How can a binder grip a surface where exposed leucines, which favor nonpolar cover, lie among hydroxyl, amide and charged groups that need water or a polar partner? That is the problem at this site on a PepSY domain-containing protein from Bacteroidia.

Target sequence: MRKLIILILALIPFISSCKKDKEADSNMQIREIAWNSLTEQSKSTVIIDWKQAPVTESTYNQKSVYAVVFKTSDDALLGPITVYVDILTKEVLGQALRD

The starting design is a 78-residue helical minibinder: SEEEERKRQIKKLLRLLKMFIRMLKEVKAQLKAVQAAAQAGQGPEELAGEVKKLKAEKFMIKRAIQAIEDQIQALEAQ

A model of the two together, with the target as the first chain:
């Protein structure tokens, strides 16, 4: 009886640590949308895990957007890839000119 | 076939992309050299014109690279 109770208590912290808040899920959706908008050539240059790409809020063409930044092997020459995703529609609106 | 033609077009665009990337490397190197000479006090008025010209070339090459990537994206979406 005590051994079974100890096993149950050991599982509770594991279950709690698996929870993710909705903010983290929302950013993952935005990263996936931005990632899937890239050409295969552009994806091949990205040196980070796209699931970890920074997501910030910005303005692009007078619209509120998420800016998703992908570091690349070409950053010293071209700068990173930045994809703009409309906050309201989740539509990819474009990319920044690399700099 | 149509898929083979699309792949041929993408391959040509990738070769063009590589060419512009090489040109960008050359312009960036030239710009660095001219800016270093200007800081050393060599003919600042003449070198300022050359810096402006090289910055314009750099910008145009970056726009060409973006346009090529946009064309590749459009072909991949077909």
């Amino acid at each position: 009886m005590r051994k079974l109770i100890i096993l149950i208590l050991a599982l509770i912290p594991f279950i709690s640590s698996c929870k993710k808040d909705k903010e983290a899920d929302s950013n993952m959706q935005i990263r996936e949308i931005a990632w899937n908008s890239l050409t295969e050539q552009s994806k091949s240059t990205v040196i980070i895990d796209w699931k970890q790409a920074p997501v910030t809020e910005s303005t692009y063409n007078q619209k509120s957007v998420y800016a998703v930044v992908f570091k690349t092997s070409d950053d010293a020459l071209l700068g990173p890839i930045t994809v703009y995703v409309d906050i309201l529609t989740k539509e990819v609106l474009g990319q920044a000119l690399r700099d | 076939s149509e898929e083979e033609e699309r792949k041929r077009q993408i391959k040509k665009l990738l070769r063009l992309l590589k060419m512009f990337i090489r040109m960008l490397k050359e312009v960036k190197a030239q710009l660095k050299a001219v800016q270093a000479a200007a800081q050393a006090g060599q003919g600042p008025e003449e070198l300022a014109g050359e810096v402006k010209k090289l910055k314009a070339e750099k910008f145009m090459i970056k726009r060409a690279i973006q346009a090529i990537e946009d064309q590749i994206q459009a072909l991949e979406a077909q």

Every structure and binding outcome here is computed, not measured. Initially, the binder's first helix meets target Gln41, Ala76 and Leu77, while its second runs from target Leu97 and Asp99 to target Ser37, Thr39 and Glu40. Each trial mutates the best binder so far, called the working design, and is compared with it.

Does the Leu17→Arg + Gln73→Tyr variant retain, exceed or fall short of the starting design's binding? It is predicted to exceed it by far, and becomes the working design. On the second helix, Tyr73 trades glutamine's hydrogen bond to the backbone of target Ser37 for packing against that residue, and still meets target Thr39. On the first, Arg17 lies against target Gln41 as leucine does, despite the like charge of target Arg98 nearby. Binder Ile21 also gains contact with target Leu77 and Leu78. Broader packing may explain the gain, but neither mutation can be credited alone.

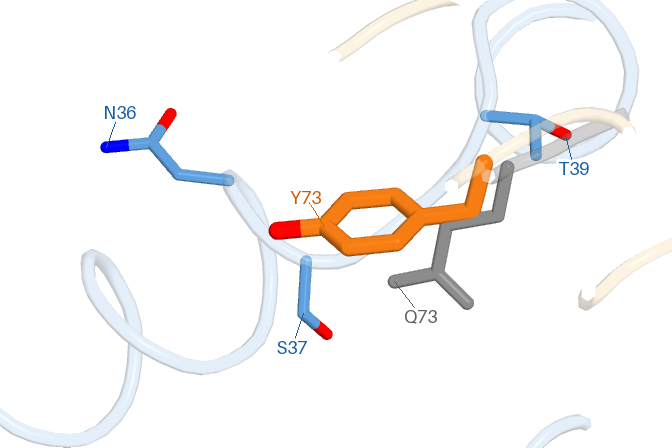
Gln73→Tyr beside target Asn36, Ser37 and Thr39, with the old side chain gray, the new one orange and target residues blue. Here and below, any dashes link polar atoms that lie close in one sampled model; the text goes by what most predictions agree on, which may be fewer bonds.

Is there any binding benefit from Arg63→Pro + Gln66→Asn? None: the pair is a large predicted liability. Arg63 rests against target Leu97 and Gln66 grazes target Gln95 and Ala96, whereas the variant cannot be placed reliably. Proline, lacking a backbone amide hydrogen, may disrupt the second helix.

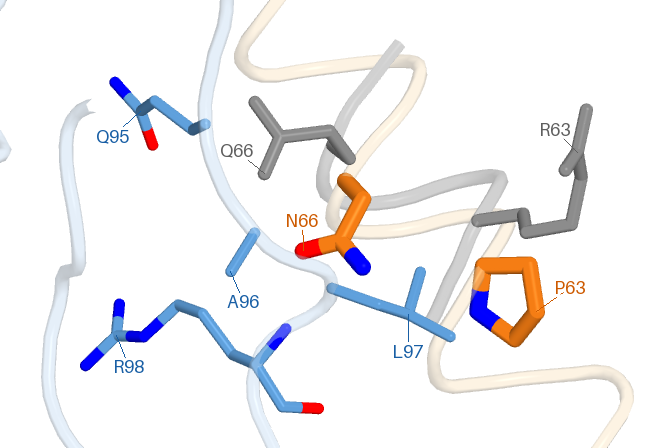
Arg63→Pro + Gln66→Asn near target Gln95, Ala96, Leu97 and Arg98.

What effect does Lys62→Trp + Glu69→Ser have on affinity? Predicted affinity drops sharply. Lys62 lies along target Leu97, hydrogen-bonds to the backbone of target Arg98 and forms a salt bridge with target Asp99, while Glu69 only skims the surface. No dependable complex emerges for the variant, perhaps because a bulky, rigid ring fits poorly in lysine's place.

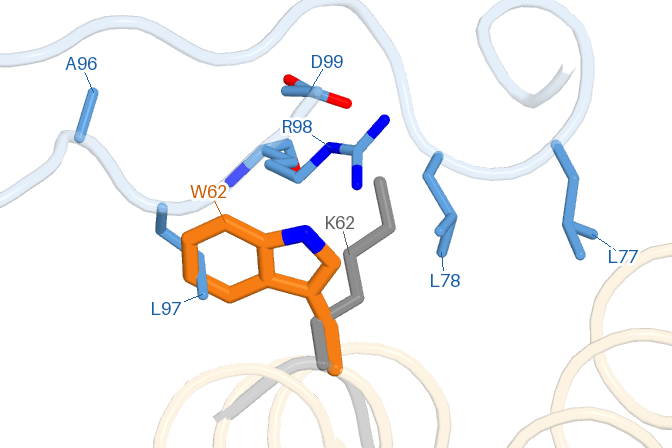
Lys62→Trp, overlaid on the working design's pose, near target Leu97, Arg98 and Asp99.

Does binding get worse or better with Leu14→Glu + Lys62→Arg? Much worse, by prediction, and the bound arrangement becomes uncertain. Glutamate puts a charge where Leu14 covers target Gln41, and arginine brings a broader charged group to lysine's place beside target Asp99. Either could be responsible.

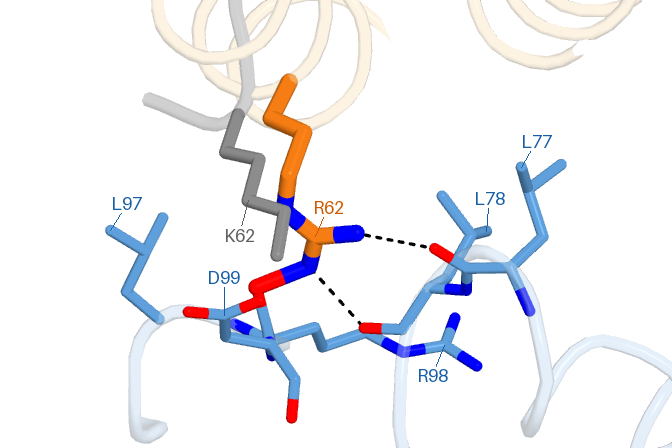
Lys62→Arg near target Leu78, Leu97, Arg98 and Asp99.

Would you agree that the Tyr73→Asn variant is a better binder than the working design? Disagree: it is predicted to bind far worse, with no convincing docked position. Tyr73 covers target Ser37 and Thr39, and a short amide probably cannot replace that broad surface. This single mutation shows that the position matters in its own right.

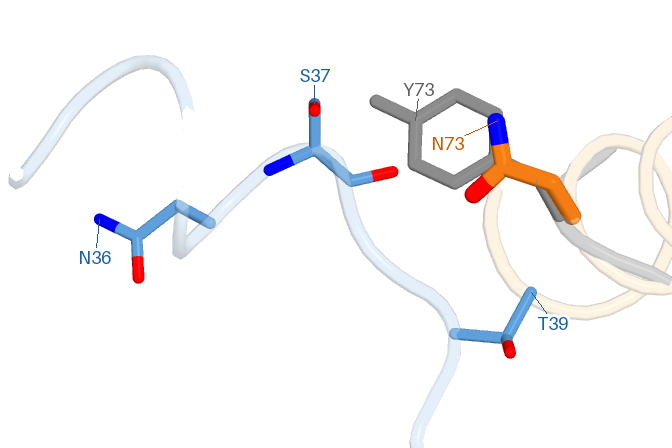
Tyr73→Asn beside target Asn36, Ser37 and Thr39.

Does the Glu69→Asp variant bind less well than the working design? No, it is predicted to bind better, and Asp69 is carried forward. Both acids brush target Thr39, Gln41 and Ser42 from the second helix, and the shorter one gives up a faint contact with target Arg98. These contacts do not explain the gain.

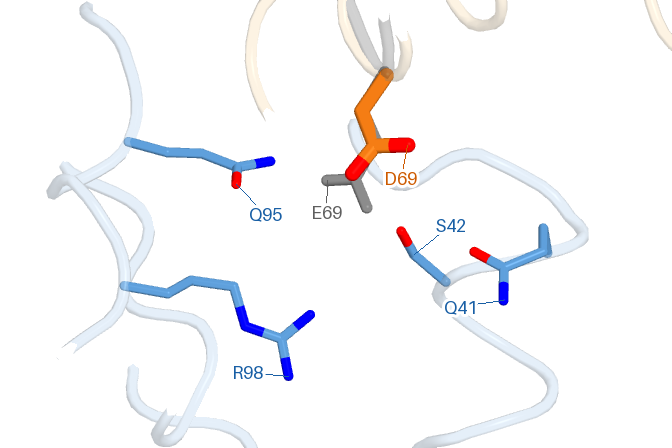
Glu69→Asp near target Gln41, Ser42, Gln95 and Arg98.

Does Phe59→Lys + Lys62→Arg match, exceed or fall short of the working design's binding? It falls far short in the prediction. Phe59 leans on target Leu97, but Lys59 finds no lasting partner. Arg62 leaves target Leu97 and Asp99, hydrogen-bonding to the backbone of target Leu77, Leu78 and Arg98. Binder Arg63 also loses target Leu97, so the new bonds apparently fail to repay the lost packing and salt bridge.

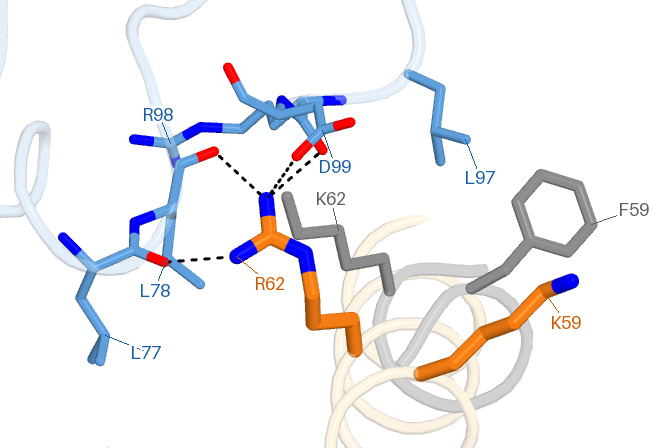
Phe59→Lys + Lys62→Arg near target Leu77, Leu78, Leu97 and Asp99.

Does Ile65→Lys + Glu76→Leu bring any binding benefit? No, it carries a heavy predicted cost and leaves the binder's placement unresolved. Glu76 sits against target Thr39 and Glu40 and hydrogen-bonds to the latter's backbone, which a leucine side chain cannot do. Lysine, meanwhile, adds a charge where Ile65 just reaches the nonpolar target Leu78.

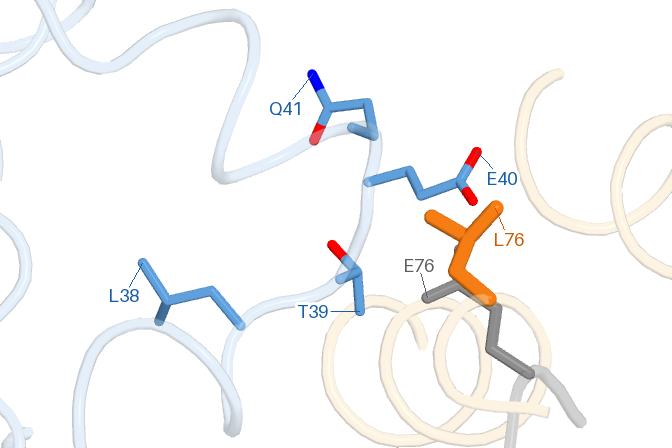
Glu76→Leu, overlaid on the working design's pose, beside target Thr39 and Glu40.

How does Arg17→Ala + Leu24→Ala affect affinity? Computed affinity decreases greatly, and no trustworthy pose remains. Removing Arg17 should ease repulsion from target Arg98, but trimming Leu24 takes away cover for target Leu77. Lost bulk along the first helix plausibly outweighs any relief.

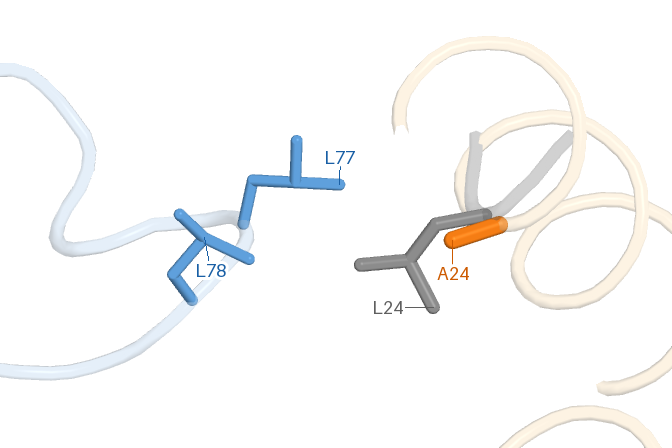
Leu24→Ala, overlaid on the working design's pose, beside target Leu77 and Leu78.

Is binding worse or better with Phe59→Asp + Tyr73→Phe? It is expected to be far worse. Asp59 loses phenylalanine's contact with target Leu97, and the ring at binder position 73, now without its hydroxyl, shifts from target Ser37 to Thr39. An acid is a poor partner for leucine, though either mutation could contribute.

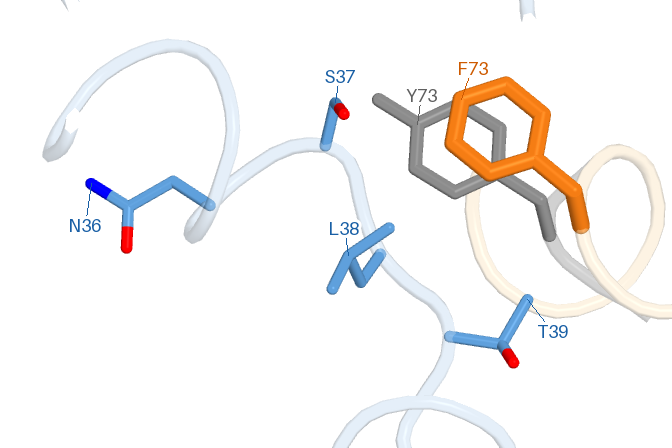
Tyr73→Phe beside target Asn36, Ser37, Leu38 and Thr39.

Is it fair to claim that Lys62→Leu makes a better binder? No, predicted binding is about equal, so Lys62 stays. Leucine contacts target Leu97 and Asp99 without lysine's hydrogen bond or salt bridge, and binder Phe59 loses target Leu97. However, binder Lys58 now pairs with target Asp99, suggesting that a neighbor one helical turn away can supply the charge.

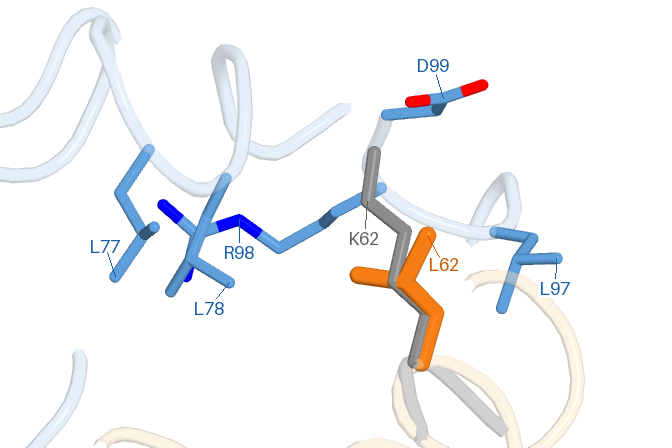
Lys62→Leu near target Leu97, Arg98 and Asp99.

Does the Leu24→Met + Lys25→Asp variant bind less well? Yes, far less well by prediction, with no well-defined complex. Both original side chains lie against target Leu77, lysine presumably through its hydrocarbon stem. Aspartate offers little such surface, and methionine changes the shape of the neighboring contact.

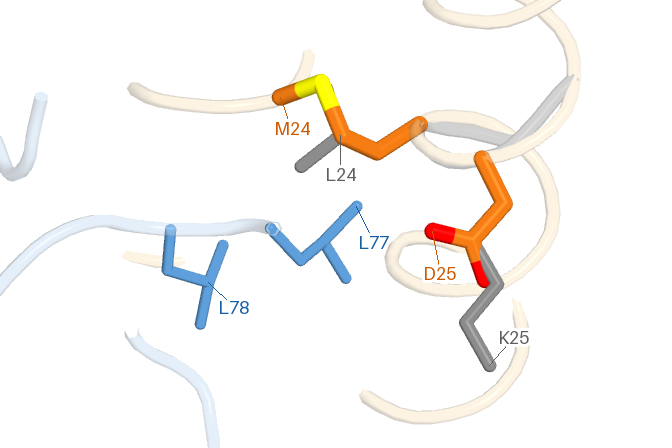
Leu24→Met + Lys25→Asp, overlaid on the working design's pose, beside target Leu77 and Leu78.

Does Arg17→His + Ile72→Glu retain, surpass or fall below the working design's binding? It is predicted to fall below it. His17 removes the like-charge pairing with target Arg98 but only grazes target Gln41. Glu72 keeps isoleucine's contact with target Thr39, and binder Asp69 gains hydrogen bonds to target Thr39 and Ser42. These seemingly favorable changes leave the loss unexplained.

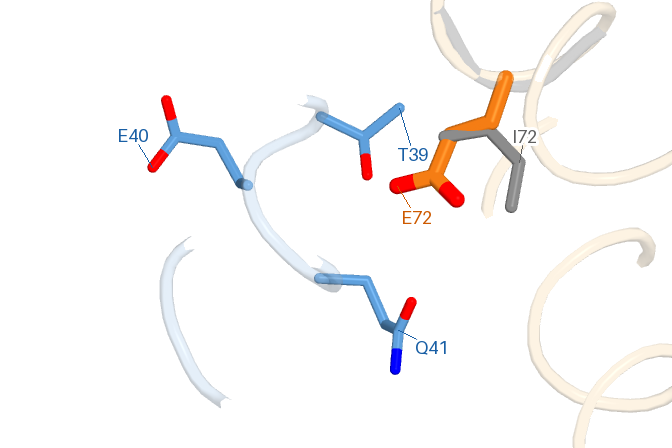
Ile72→Glu beside target Thr39, Glu40 and Gln41.

Is anything gained from Phe59→Gly + Glu76→Lys? No, modelled binding suffers badly, and the variant has no reliable fit. Glycine removes the ring that covers target Leu97 and may loosen the helix. Lysine looks complementary to target Glu40, yet cannot accept a backbone hydrogen bond as Glu76 can.

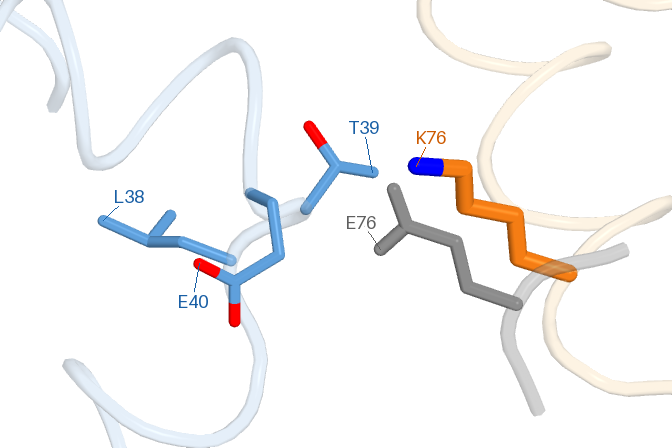
Glu76→Lys beside target Leu38, Thr39 and Glu40.

What does Gln66→Thr do to affinity? Predicted affinity decreases steeply. In the current working design, Gln66 hydrogen-bonds to the backbone of target Gln95 and rests on target Leu97. Threonine loses the bond and scarcely reaches that leucine, which also loses binder Phe59. The short, branched side chain probably lacks the necessary reach.

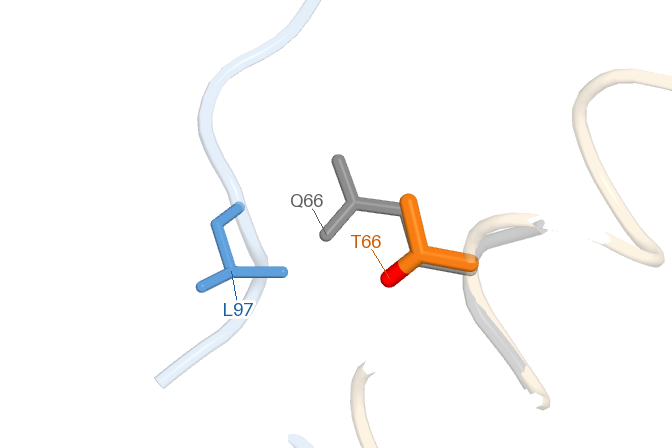
Gln66→Thr beside target Leu97, with the earlier binder overlaid on the new pose.

Will binding be worse or better with Lys52→Arg + Ile72→Thr? Better, according to the prediction, and both mutations join the working design. Binder position 52 has no consistent target contact before or after. Thr72 meets target Thr39 as isoleucine does, and binder Arg17 regains contact with target Gln41. A small, neutral polar residue may suit this hydroxyl-rich patch, but its contribution is not isolated.

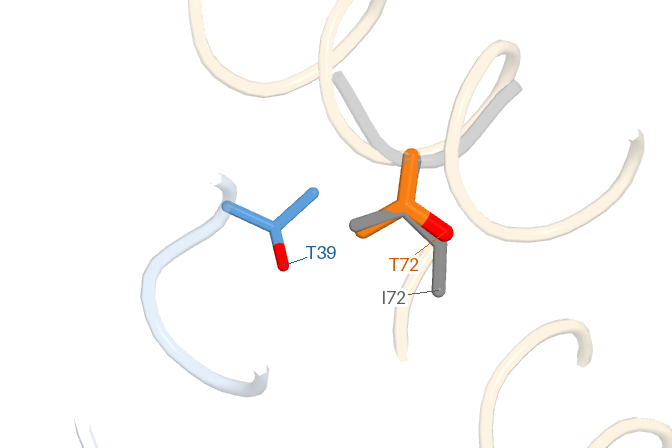
Ile72→Thr beside target Thr39.

Would you accept the claim that Lys28→Glu + Glu76→Asp improves binding? No, computed binding is far worse, and the pose is in doubt. Lys28 hydrogen-bonds to the backbone of target Ala76, a donor role that glutamate cannot fill. Asp76 keeps its charge but may be too short to reach the backbone of target Glu40.

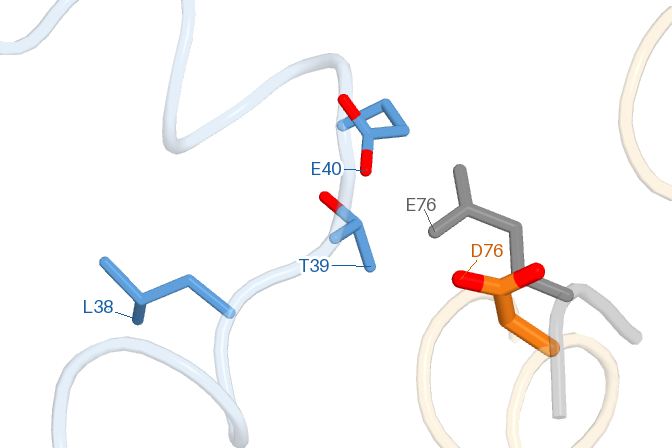
Glu76→Asp beside target Leu38, Thr39 and Glu40.

Does the Glu76→Tyr variant bind less well than the working design? Yes, it is predicted to bind much less well. Tyr76 makes no sustained contact, giving up target Thr39 and Glu40. Binder Leu14 and Arg17 also lose target Gln41, and binder Lys62 loses target Leu97. Glutamate's fit and backbone hydrogen bond seem to outweigh repulsion from the neighboring acid.

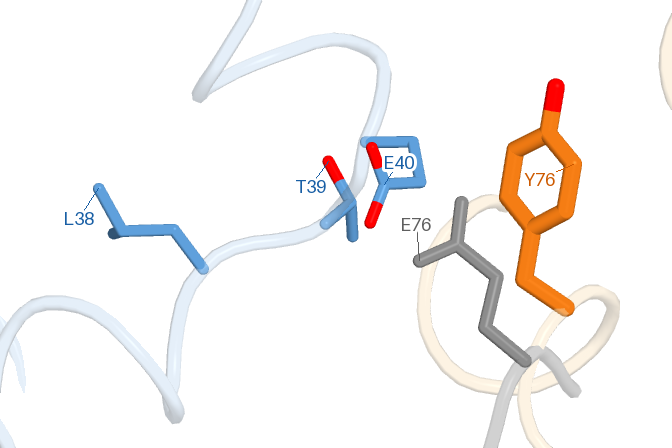
Glu76→Tyr beside target Leu38, Thr39 and Glu40.

The best design overall carries Leu17→Arg + Lys52→Arg + Glu69→Asp + Ile72→Thr + Gln73→Tyr. Its interface is confidently modelled, and it is predicted to bind far better than the start.

Final sequence: SEEEERKRQIKKLLRLRKMFIRMLKEVKAQLKAVQAAAQAGQGPEELAGEVRKLKAEKFMIKRAIQAIDDQTYALEAQ

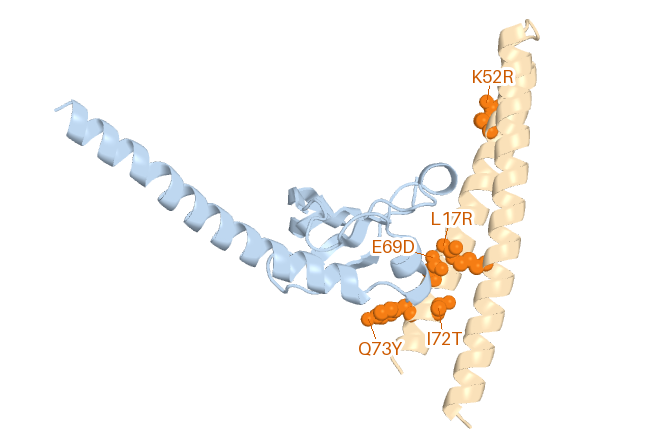
The final complex, with the target pale blue, the binder pale orange and side chains that differ from the start as orange spheres.

The predictions favor a binder that covers the target's leucines with hydrocarbon: binder Ile21, Leu24 and Lys25 around target Leu77, and binder Phe59, Lys62 and Arg63 around target Leu97. Binder Leu14 and Arg17 add cover for target Gln41. Long polar side chains reach the target's backbone from binder Lys28, Gln66 and Glu76, the last two supported by single mutations. Along the target's serine and threonine patch, the favored binder residues are a broad tyrosine at 73, a short acid at 69 and, less certainly, threonine at 72. Binder position 62 accepts lysine or leucine, with a positive partner for target Asp99 present in both cases.

The predictions argue against shrinking binder Gln66 or Tyr73, or replacing Glu76 merely because it lies near another acid. Paired mutations also caution against proline within the second helix, arginine or tryptophan at binder position 62, and charged or tiny residues in place of nonpolar contacts.